# Substitutions in a nanobody against nuclear transport factor 2

The target was nuclear transport factor 2 from *Kluyveromyces lactis*.

Target sequence: MSVDFSSLAQQFTEFYYNQFDSDRTQLGNLYREQSMLTFETTQLQGAKDIVEKLVSLPFQKVAHRITTLDAQPASPNGDVLVMITGDLLIDEEQNPQRFSQVFHLMPEGSSYYVYNDIFRLNYSA

Starting nanobody, numbered sequentially along the chain: QLQLVESGGGLVQAGGSMRLSCAASRNDKFSFMGWHRQAPGKQRELVAKIGELFLMYADSVKGRFTISRDNTKNTVYLQMNSLKVEDTAVYYCAAYDLGTKTTYWGQGTQVTVSS

The two are predicted to dock like this:
Amino acid sequence: MSVDFSSLAQQFTEFYYNQFDSDRTQLGNLYREQSMLTFETTQLQGAKDIVEKLVSLPFQKVAHRITTLDAQPASPNGDVLVMITGDLLIDEEQNPQRFSQVFHLMPEGSSYYVYNDIFRLNYSA
Amino acid sequence: QLQLVESGGGLVQAGGSMRLSCAASRNDKFSFMGWHRQAPGKQRELVAKIGELFLMYADSVKGRFTISRDNTKNTVYLQMNSLKVEDTAVYYCAAYDLGTKTTYWGQGTQVTVSS
């Protein structure tokens, strides 16, 4: 395994959030039938249902701002876990929302897809 | 300063093929490169986007268009097969610089598909 998983995670998160923030209707290309999303405790499986959920979210403009990014191998098989914390800037709201997200990236050919995705808003303690 | 130079556009008959190329004038390291298009009276839309380990196509071009990248030359290509009249547009090359969070655009190349 010669892939720099820190560089992979950085490239993935920028690729993913650039697409999410510009046109989330196209995110299905990054998921598969076996992919699972947990979004604020709601569990969904499959690219279609996952994208449908993301499209249904009640905002028109969003920007993800990454604060921290961690990555490590998920298993010896080349899959990678990525953990992100950051801010969501939603529409014209005055305060950003804190979030955490975990991606489980699975290799497929010379590329990767999202096998697992866990998203959580982080409310103040 | 940085320039993206598109080539390969022109007139083609429906069902035909065409290959677009785009080269960056500097050897900058871009996280992603891609193609967008703008038909008359429409907004510019994504066609395809490619990074080192990821690629993406608009649904309207899946199976017909192939994006590829020569990382040694900072060059991106778009192979367009089975062209349709609705593919007629100005095609713009894009390069994404994550360090400056800036998207650089080419000047565009016209693709015209005749019936």

All structures and binding effects described here were computed, and none should be taken as an experimental result.

## CDR1 and CDR2 around target L8 and F15

The first step paired the binder substitutions F32I and L53A. In CDR1, F32 had rested on target F15, while L53 in CDR2 lay against target L8 and Y112. Predicted binding was reduced. I32 still met target F15 and A53 still met target Y112, but the L8 contact was gone. That loss of nonpolar surface may have mattered, though either substitution could have been responsible.

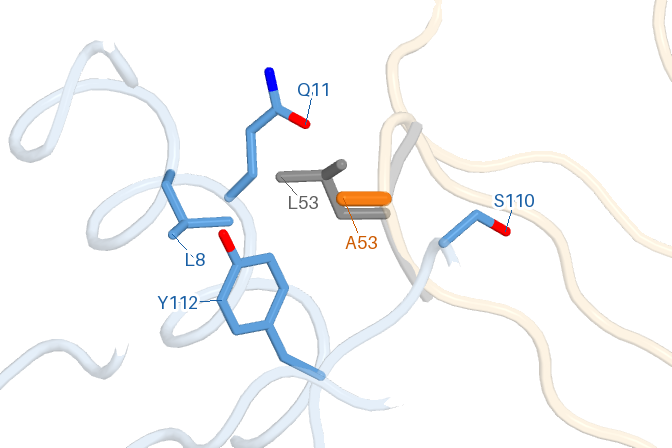
L53A near target L8, Q11, S110 and Y112, with the old side chain in gray, the new one in orange and target residues in blue. Dashes in these pictures mark polar contacts in a single prediction; the text counts only contacts that most of the models share.

Next, G51Q and M56Q were made together in the starting nanobody. G51 had only grazed target F15, whereas M56 spread across target F15, Q19, N29 and L30. Predicted affinity decreased sharply, and the binder could no longer be placed with confidence. A polar amide may have suited the methionine's partly hydrophobic site poorly, or the loop may have had no room for a side chain at 51.

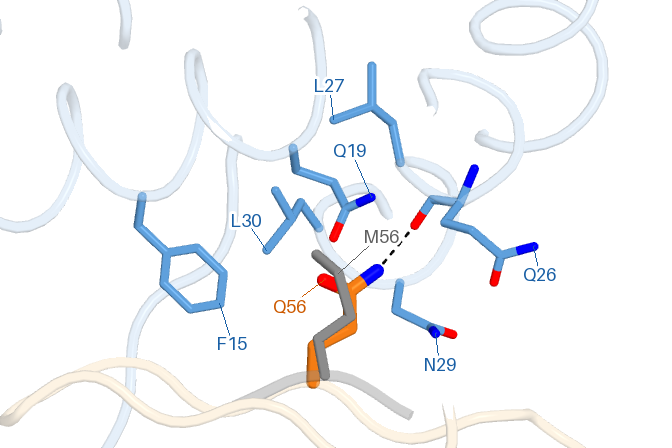
M56Q with target F15, Q19, Q26, L27, N29 and L30.

## The CDR3 periphery

T102E put an acid at a binder position that had no lasting contact with the target. Predicted binding was essentially unchanged, so the starting sequence remained the working design. Although a few CDR2 contacts shifted, the glutamate found no partner either, which probably explains its small effect.

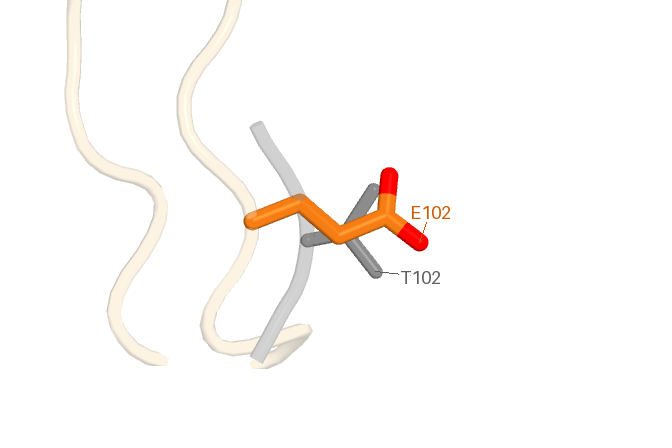
T102E, with no target residue near enough to be drawn.

## The target surface around Q11, F15 and Y112

Back in CDR2, L55I and M56I altered one residue that merely brushed target F15 and another that covered target F15, Q19, N29 and L30. The pair was predicted to bind about as well as the working design and was not kept. I55 stayed peripheral, and I56 held on to target F15 and Q19. A hydrophobic side chain over those two residues may have been sufficient.

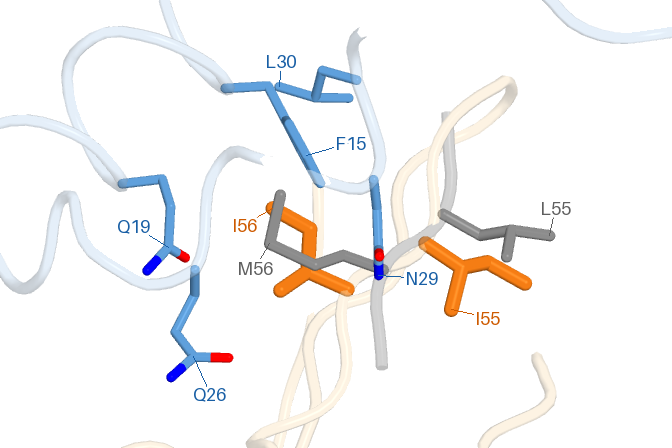
L55I and M56I beside target F15, Q19, Q26, N29 and L30.

L55T then made the leucine at the fringe of target F15 smaller and more polar. Predicted affinity hardly moved, and the leucine stayed. The threonine only skimmed target S111, consistent with a side chain that contributed little to the interface.

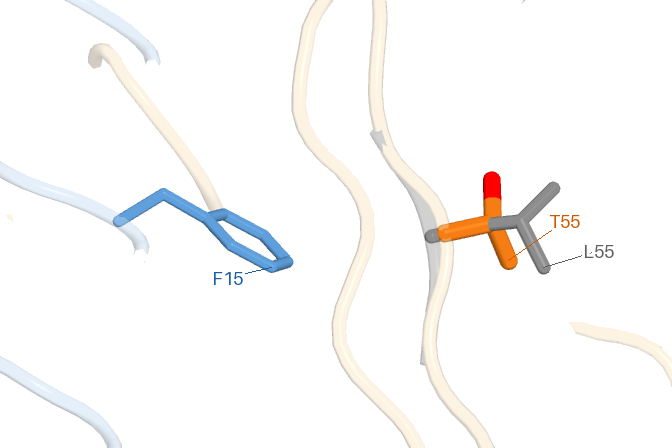
L55T shown with target F15.

The following step combined E52T with F54Y. Binder E52 had hydrogen-bonded to target Q11, and F54 had sat among target L8, Q11, F12, F15 and Y112. This variant was predicted to bind far more weakly, with no reliable pose from which to read contacts. A hydroxyl in so hydrophobic a pocket was a plausible cause, but its effect could not be separated here from that of E52T.

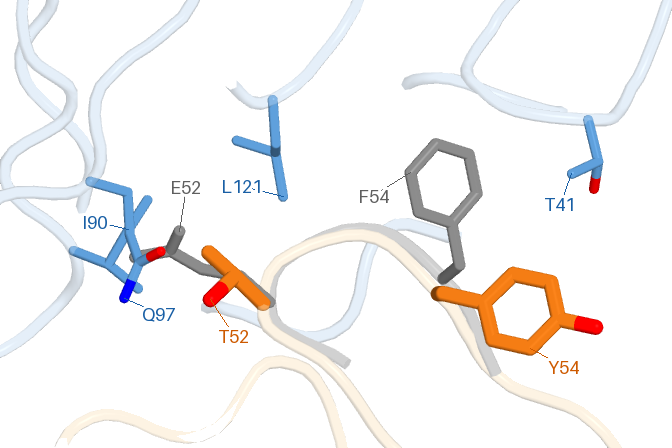
E52T and F54Y with target T41, I90, Q97 and L121, the earlier binder superposed on the new pose.

In CDR1, F32L exchanged the ring lying on target F15 for an aliphatic side chain. There was no appreciable change in predicted binding, and F32 was retained. The leucine reached both F15 and N18 of the target, suggesting that this position did not require an aromatic ring.

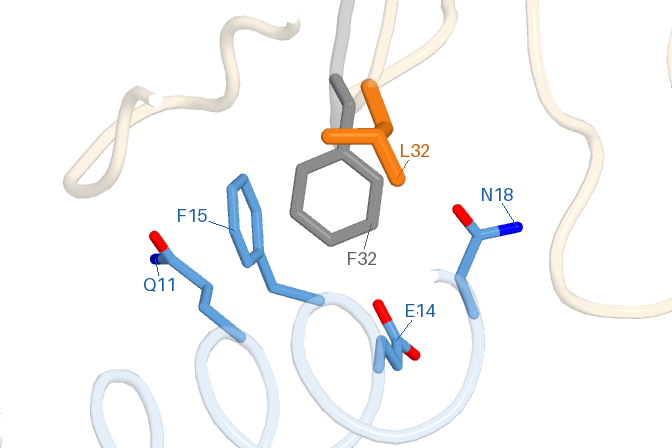
F32L next to target Q11, E14, F15 and N18.

L53E introduced a charge where the binder's leucine had touched target L8 and Y112 and made a backbone hydrogen bond to target S111. Predicted affinity stayed level, leaving the working design as it was. The glutamate preserved all three interactions. Its methylenes presumably replaced some of the leucine's surface while the carboxylate remained solvated.

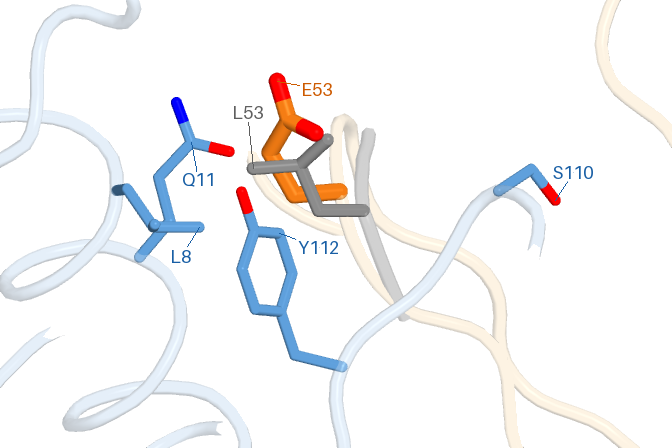
L53E among target L8, Q11, S110 and Y112.

## CDR3 and target E14

L98R replaced a CDR3 leucine that had leaned on target E14. Predicted binding was greatly improved, and this became the working design. The arginine lay along target Q10 and E14 and formed a salt bridge with E14. Binder S31 and Y96 also engaged that glutamate, and binder K49 gained a hydrogen bond to the backbone of target F15. The likely advantage was that arginine kept aliphatic contact with the helix while pairing with a charge that leucine could not satisfy.

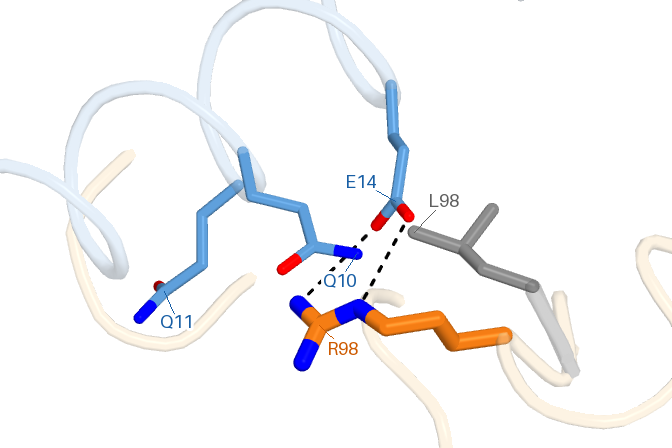
L98R alongside target Q10, Q11 and E14.

## CDR2 over target F15

With R98 in place, M56I was tried alone, at a methionine then touching target F15, Q19 and N29. Predicted binding was much the same, and M56 stayed. The isoleucine met those three residues as well as target L30, again suggesting that the patch accepted more than one hydrophobic shape.

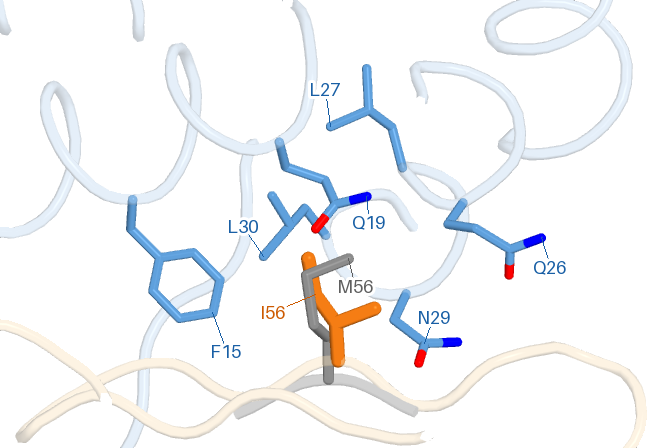
M56I with target F15, Q19, Q26, L27, N29 and L30.

I50M changed a binder residue that had only glancing contact with target F15. It made little difference to predicted affinity and was dropped. The methionine remained just as marginal, so its extra reach apparently added nothing useful.

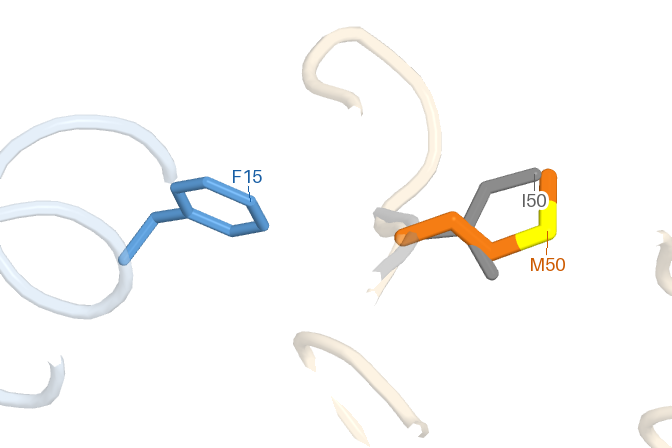
I50M near target F15.

F54Y was then made on its own, adding a hydroxyl to the ring surrounded by target L8, Q11, F12, F15 and Y112. Predicted affinity fell steeply, and no trustworthy arrangement of the complex emerged. Tyrosine was therefore enough to cause a large predicted loss without E52T. The pocket probably lacked either the space for the hydroxyl or a partner to replace the water it would shed on burial.

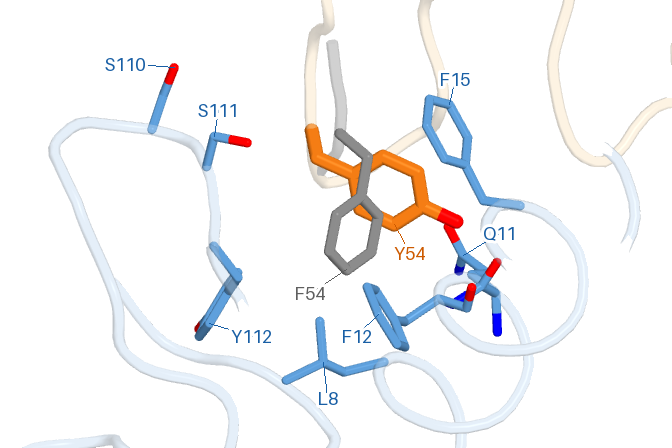
F54Y with target L8, Q11, F12, F15 and Y112.

## Along the target helix from L8 to N18

One step brought in both S31A and L53K. Binder S31 had hydrogen-bonded to target E14, while L53 touched target L8 and Y112 and made a backbone hydrogen bond to target S111. The variant was predicted to bind more tightly, and both substitutions joined the working design. A31 scarcely reached target E14, whereas K53 kept the leucine's contacts and added a backbone-to-backbone hydrogen bond with target Y112. Better seating of the loop may have helped, but neither substitution was tested alone.

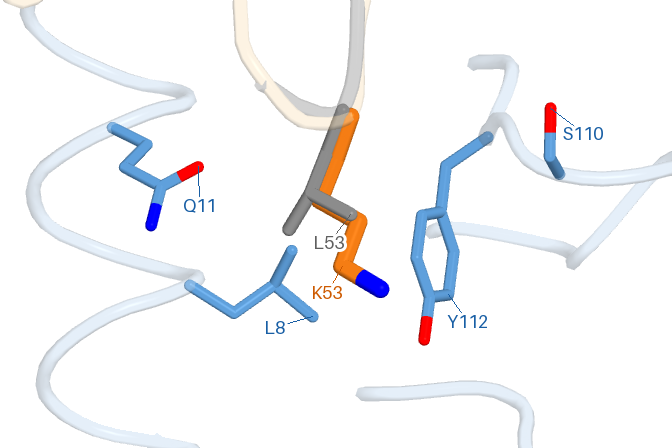
L53K beside target L8, Q11, S110 and Y112.

F32I returned as a single substitution, at a ring that now covered target E14, F15 and N18. Predicted binding was reduced. The isoleucine touched the same three residues, but binder K53 lost its contacts with target L8 and S111, and binder K49 lost its bond to the backbone of target F15. Since leucine had been tolerated here, branching at the beta carbon may have disturbed how the loops sat.

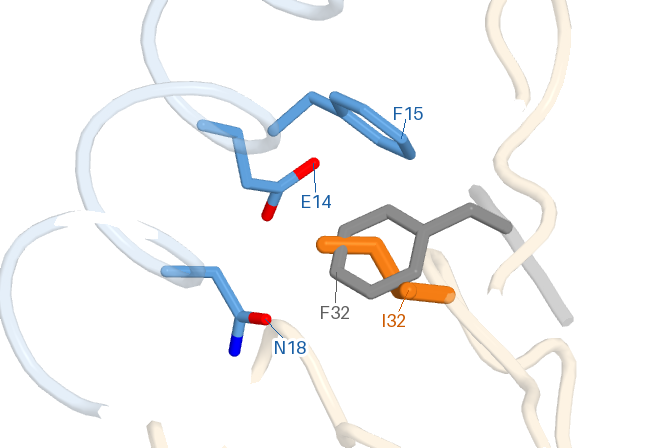
F32I against target E14, F15 and N18.

In CDR3, T103S removed a methyl group from a residue just within reach of target N18. The predicted effect on binding was negligible, and the threonine was kept. Serine made the same faint contact, so the methyl seemed to matter little.

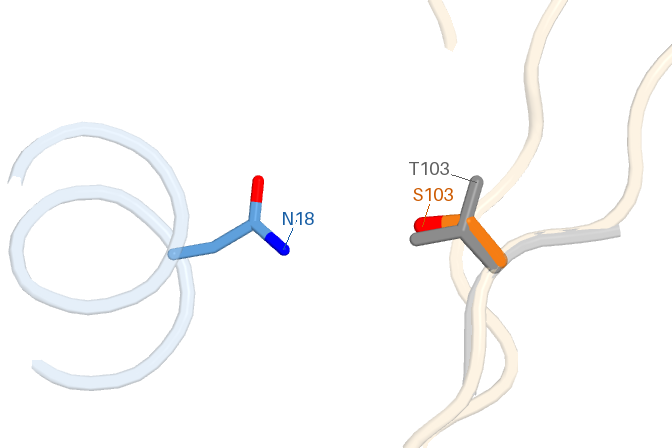
T103S close to target N18.

A31R placed a long, basic side chain where the binder's alanine had hardly met target E14. Predicted affinity decreased, even though R31 lay against target Q11 and E14 and formed a salt bridge with the latter. Meanwhile, binder K53 lost its interactions with target S111 and Y112, and binder K62 came near the like charge of target R32. With binder R98 already paired to that glutamate, a second arginine may have offered too little to offset these shifts.

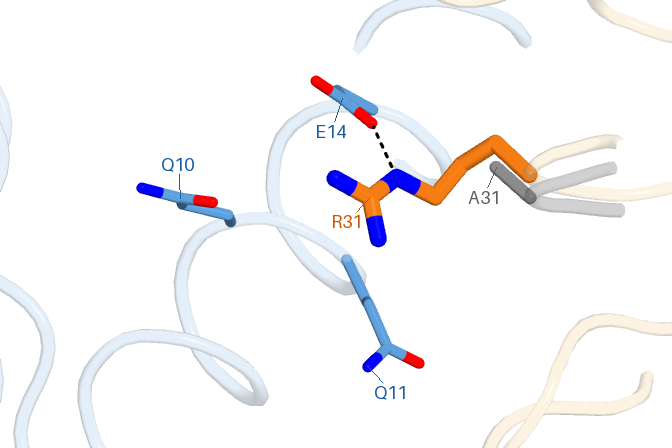
A31R with target Q10, Q11 and E14.

## The CDR2 tip and the pocket at target F12

F54L put a smaller hydrophobic residue in place of the ring that contacted target L8, Q11, F12, F15, L105 and Y112. Predicted affinity increased, and L54 was carried forward. The leucine retained target Q11, F12, F15 and Y112, while binder E52 and K53 gained backbone hydrogen bonds to target Q11, and framework L46 gained one to target Q26. Although it touched fewer residues, leucine may have let the loop settle more favorably against the helix.

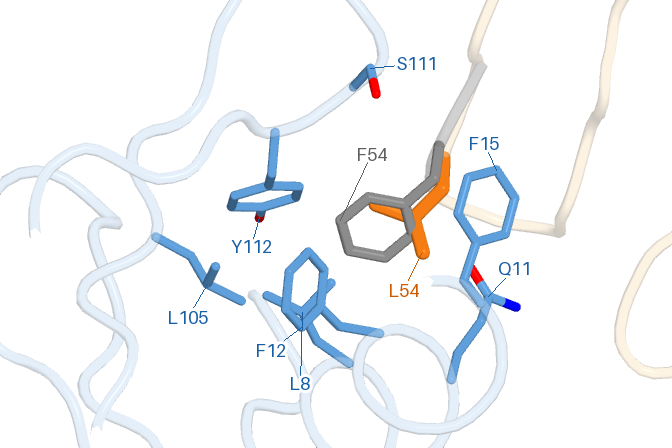
F54L among target L8, Q11, F12, F15, L105 and Y112.

K53Y was then combined with the reversal L54F. K53 had touched target L8 and made a backbone hydrogen bond to target Q11, and L54 had occupied the pocket. Predicted binding was about equal, so the working design stood. F54 recovered its former contacts, and Y53 spread over target S7, L8, Q11 and Y112. The tyrosine may have compensated for the return of phenylalanine, but the larger contact surface brought no net gain.

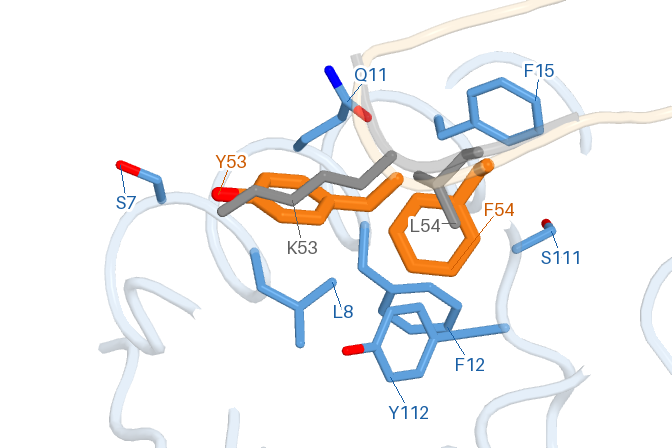
K53Y and L54F with target S7, L8, Q11, F12, F15 and Y112.

K53V replaced that same lysine, adjoining target L8 and Q11, with a short, branched residue. The nanobody was predicted to bind much more weakly. Valine touched target L8, Q11 and Y112, but the backbone hydrogen bonds from binder positions 52 and 53 to target Q11 disappeared. Beta branching may have disfavored a loop conformation that leucine, glutamate, lysine and tyrosine could all adopt.

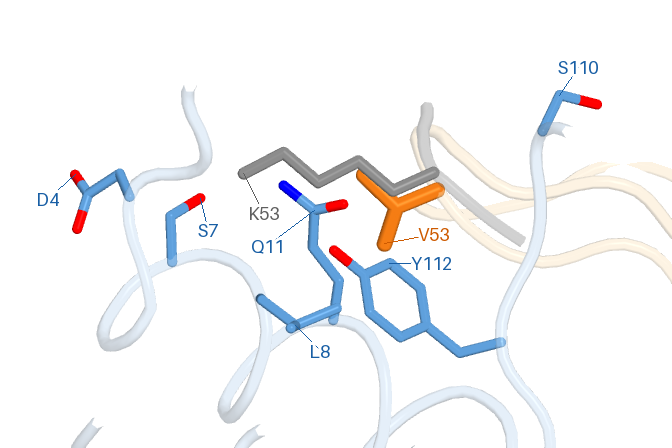
K53V near target D4, S7, L8, Q11, S110 and Y112.

## The interface as a whole

The best design carried S31A, L53K, F54L and L98R. It had a confidently modelled interface and was predicted to bind far more tightly than the starting nanobody.

Final sequence: QLQLVESGGGLVQAGGSMRLSCAASRNDKFAFMGWHRQAPGKQRELVAKIGEKLLMYADSVKGRFTISRDNTKNTVYLQMNSLKVEDTAVYYCAAYDRGTKTTYWGQGTQVTVSS

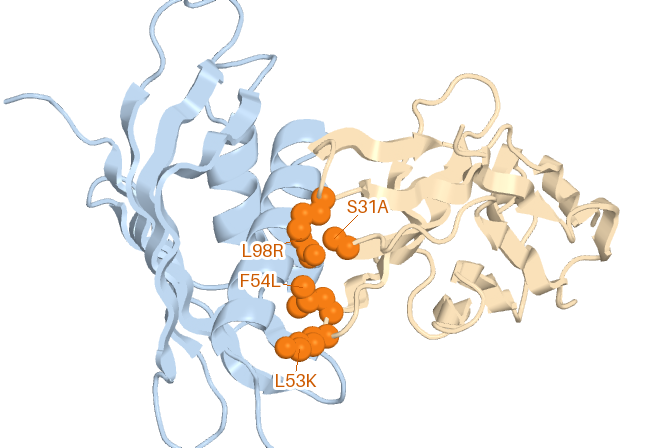
The final complex, with the target in pale blue, the binder in pale orange and the side chains from S31A, L53K, F54L and L98R as orange spheres.

The predictions favored a hydrophobic core around target F15, supplied by binder positions 32, 54 and 56. Position 54 needed a nonpolar side chain for the pocket lined by target F12, F15 and Y112, with leucine preferred over phenylalanine. Position 32 accepted phenylalanine or leucine, and position 56 methionine or isoleucine. Beside this core, the clearest predicted gain came from arginine at binder position 98, paired with target E14. Binder position 53 accommodated varied longer side chains, apparently provided that the loop kept backbone hydrogen bonds to the target, while the substitutions tried at 50, 55, 102 and 103 mattered little.

The predictions argued against tyrosine at binder position 54, beta-branched residues at 32 and 53, a second arginine approaching target E14 from binder position 31, and glutamines at 51 and 56 together.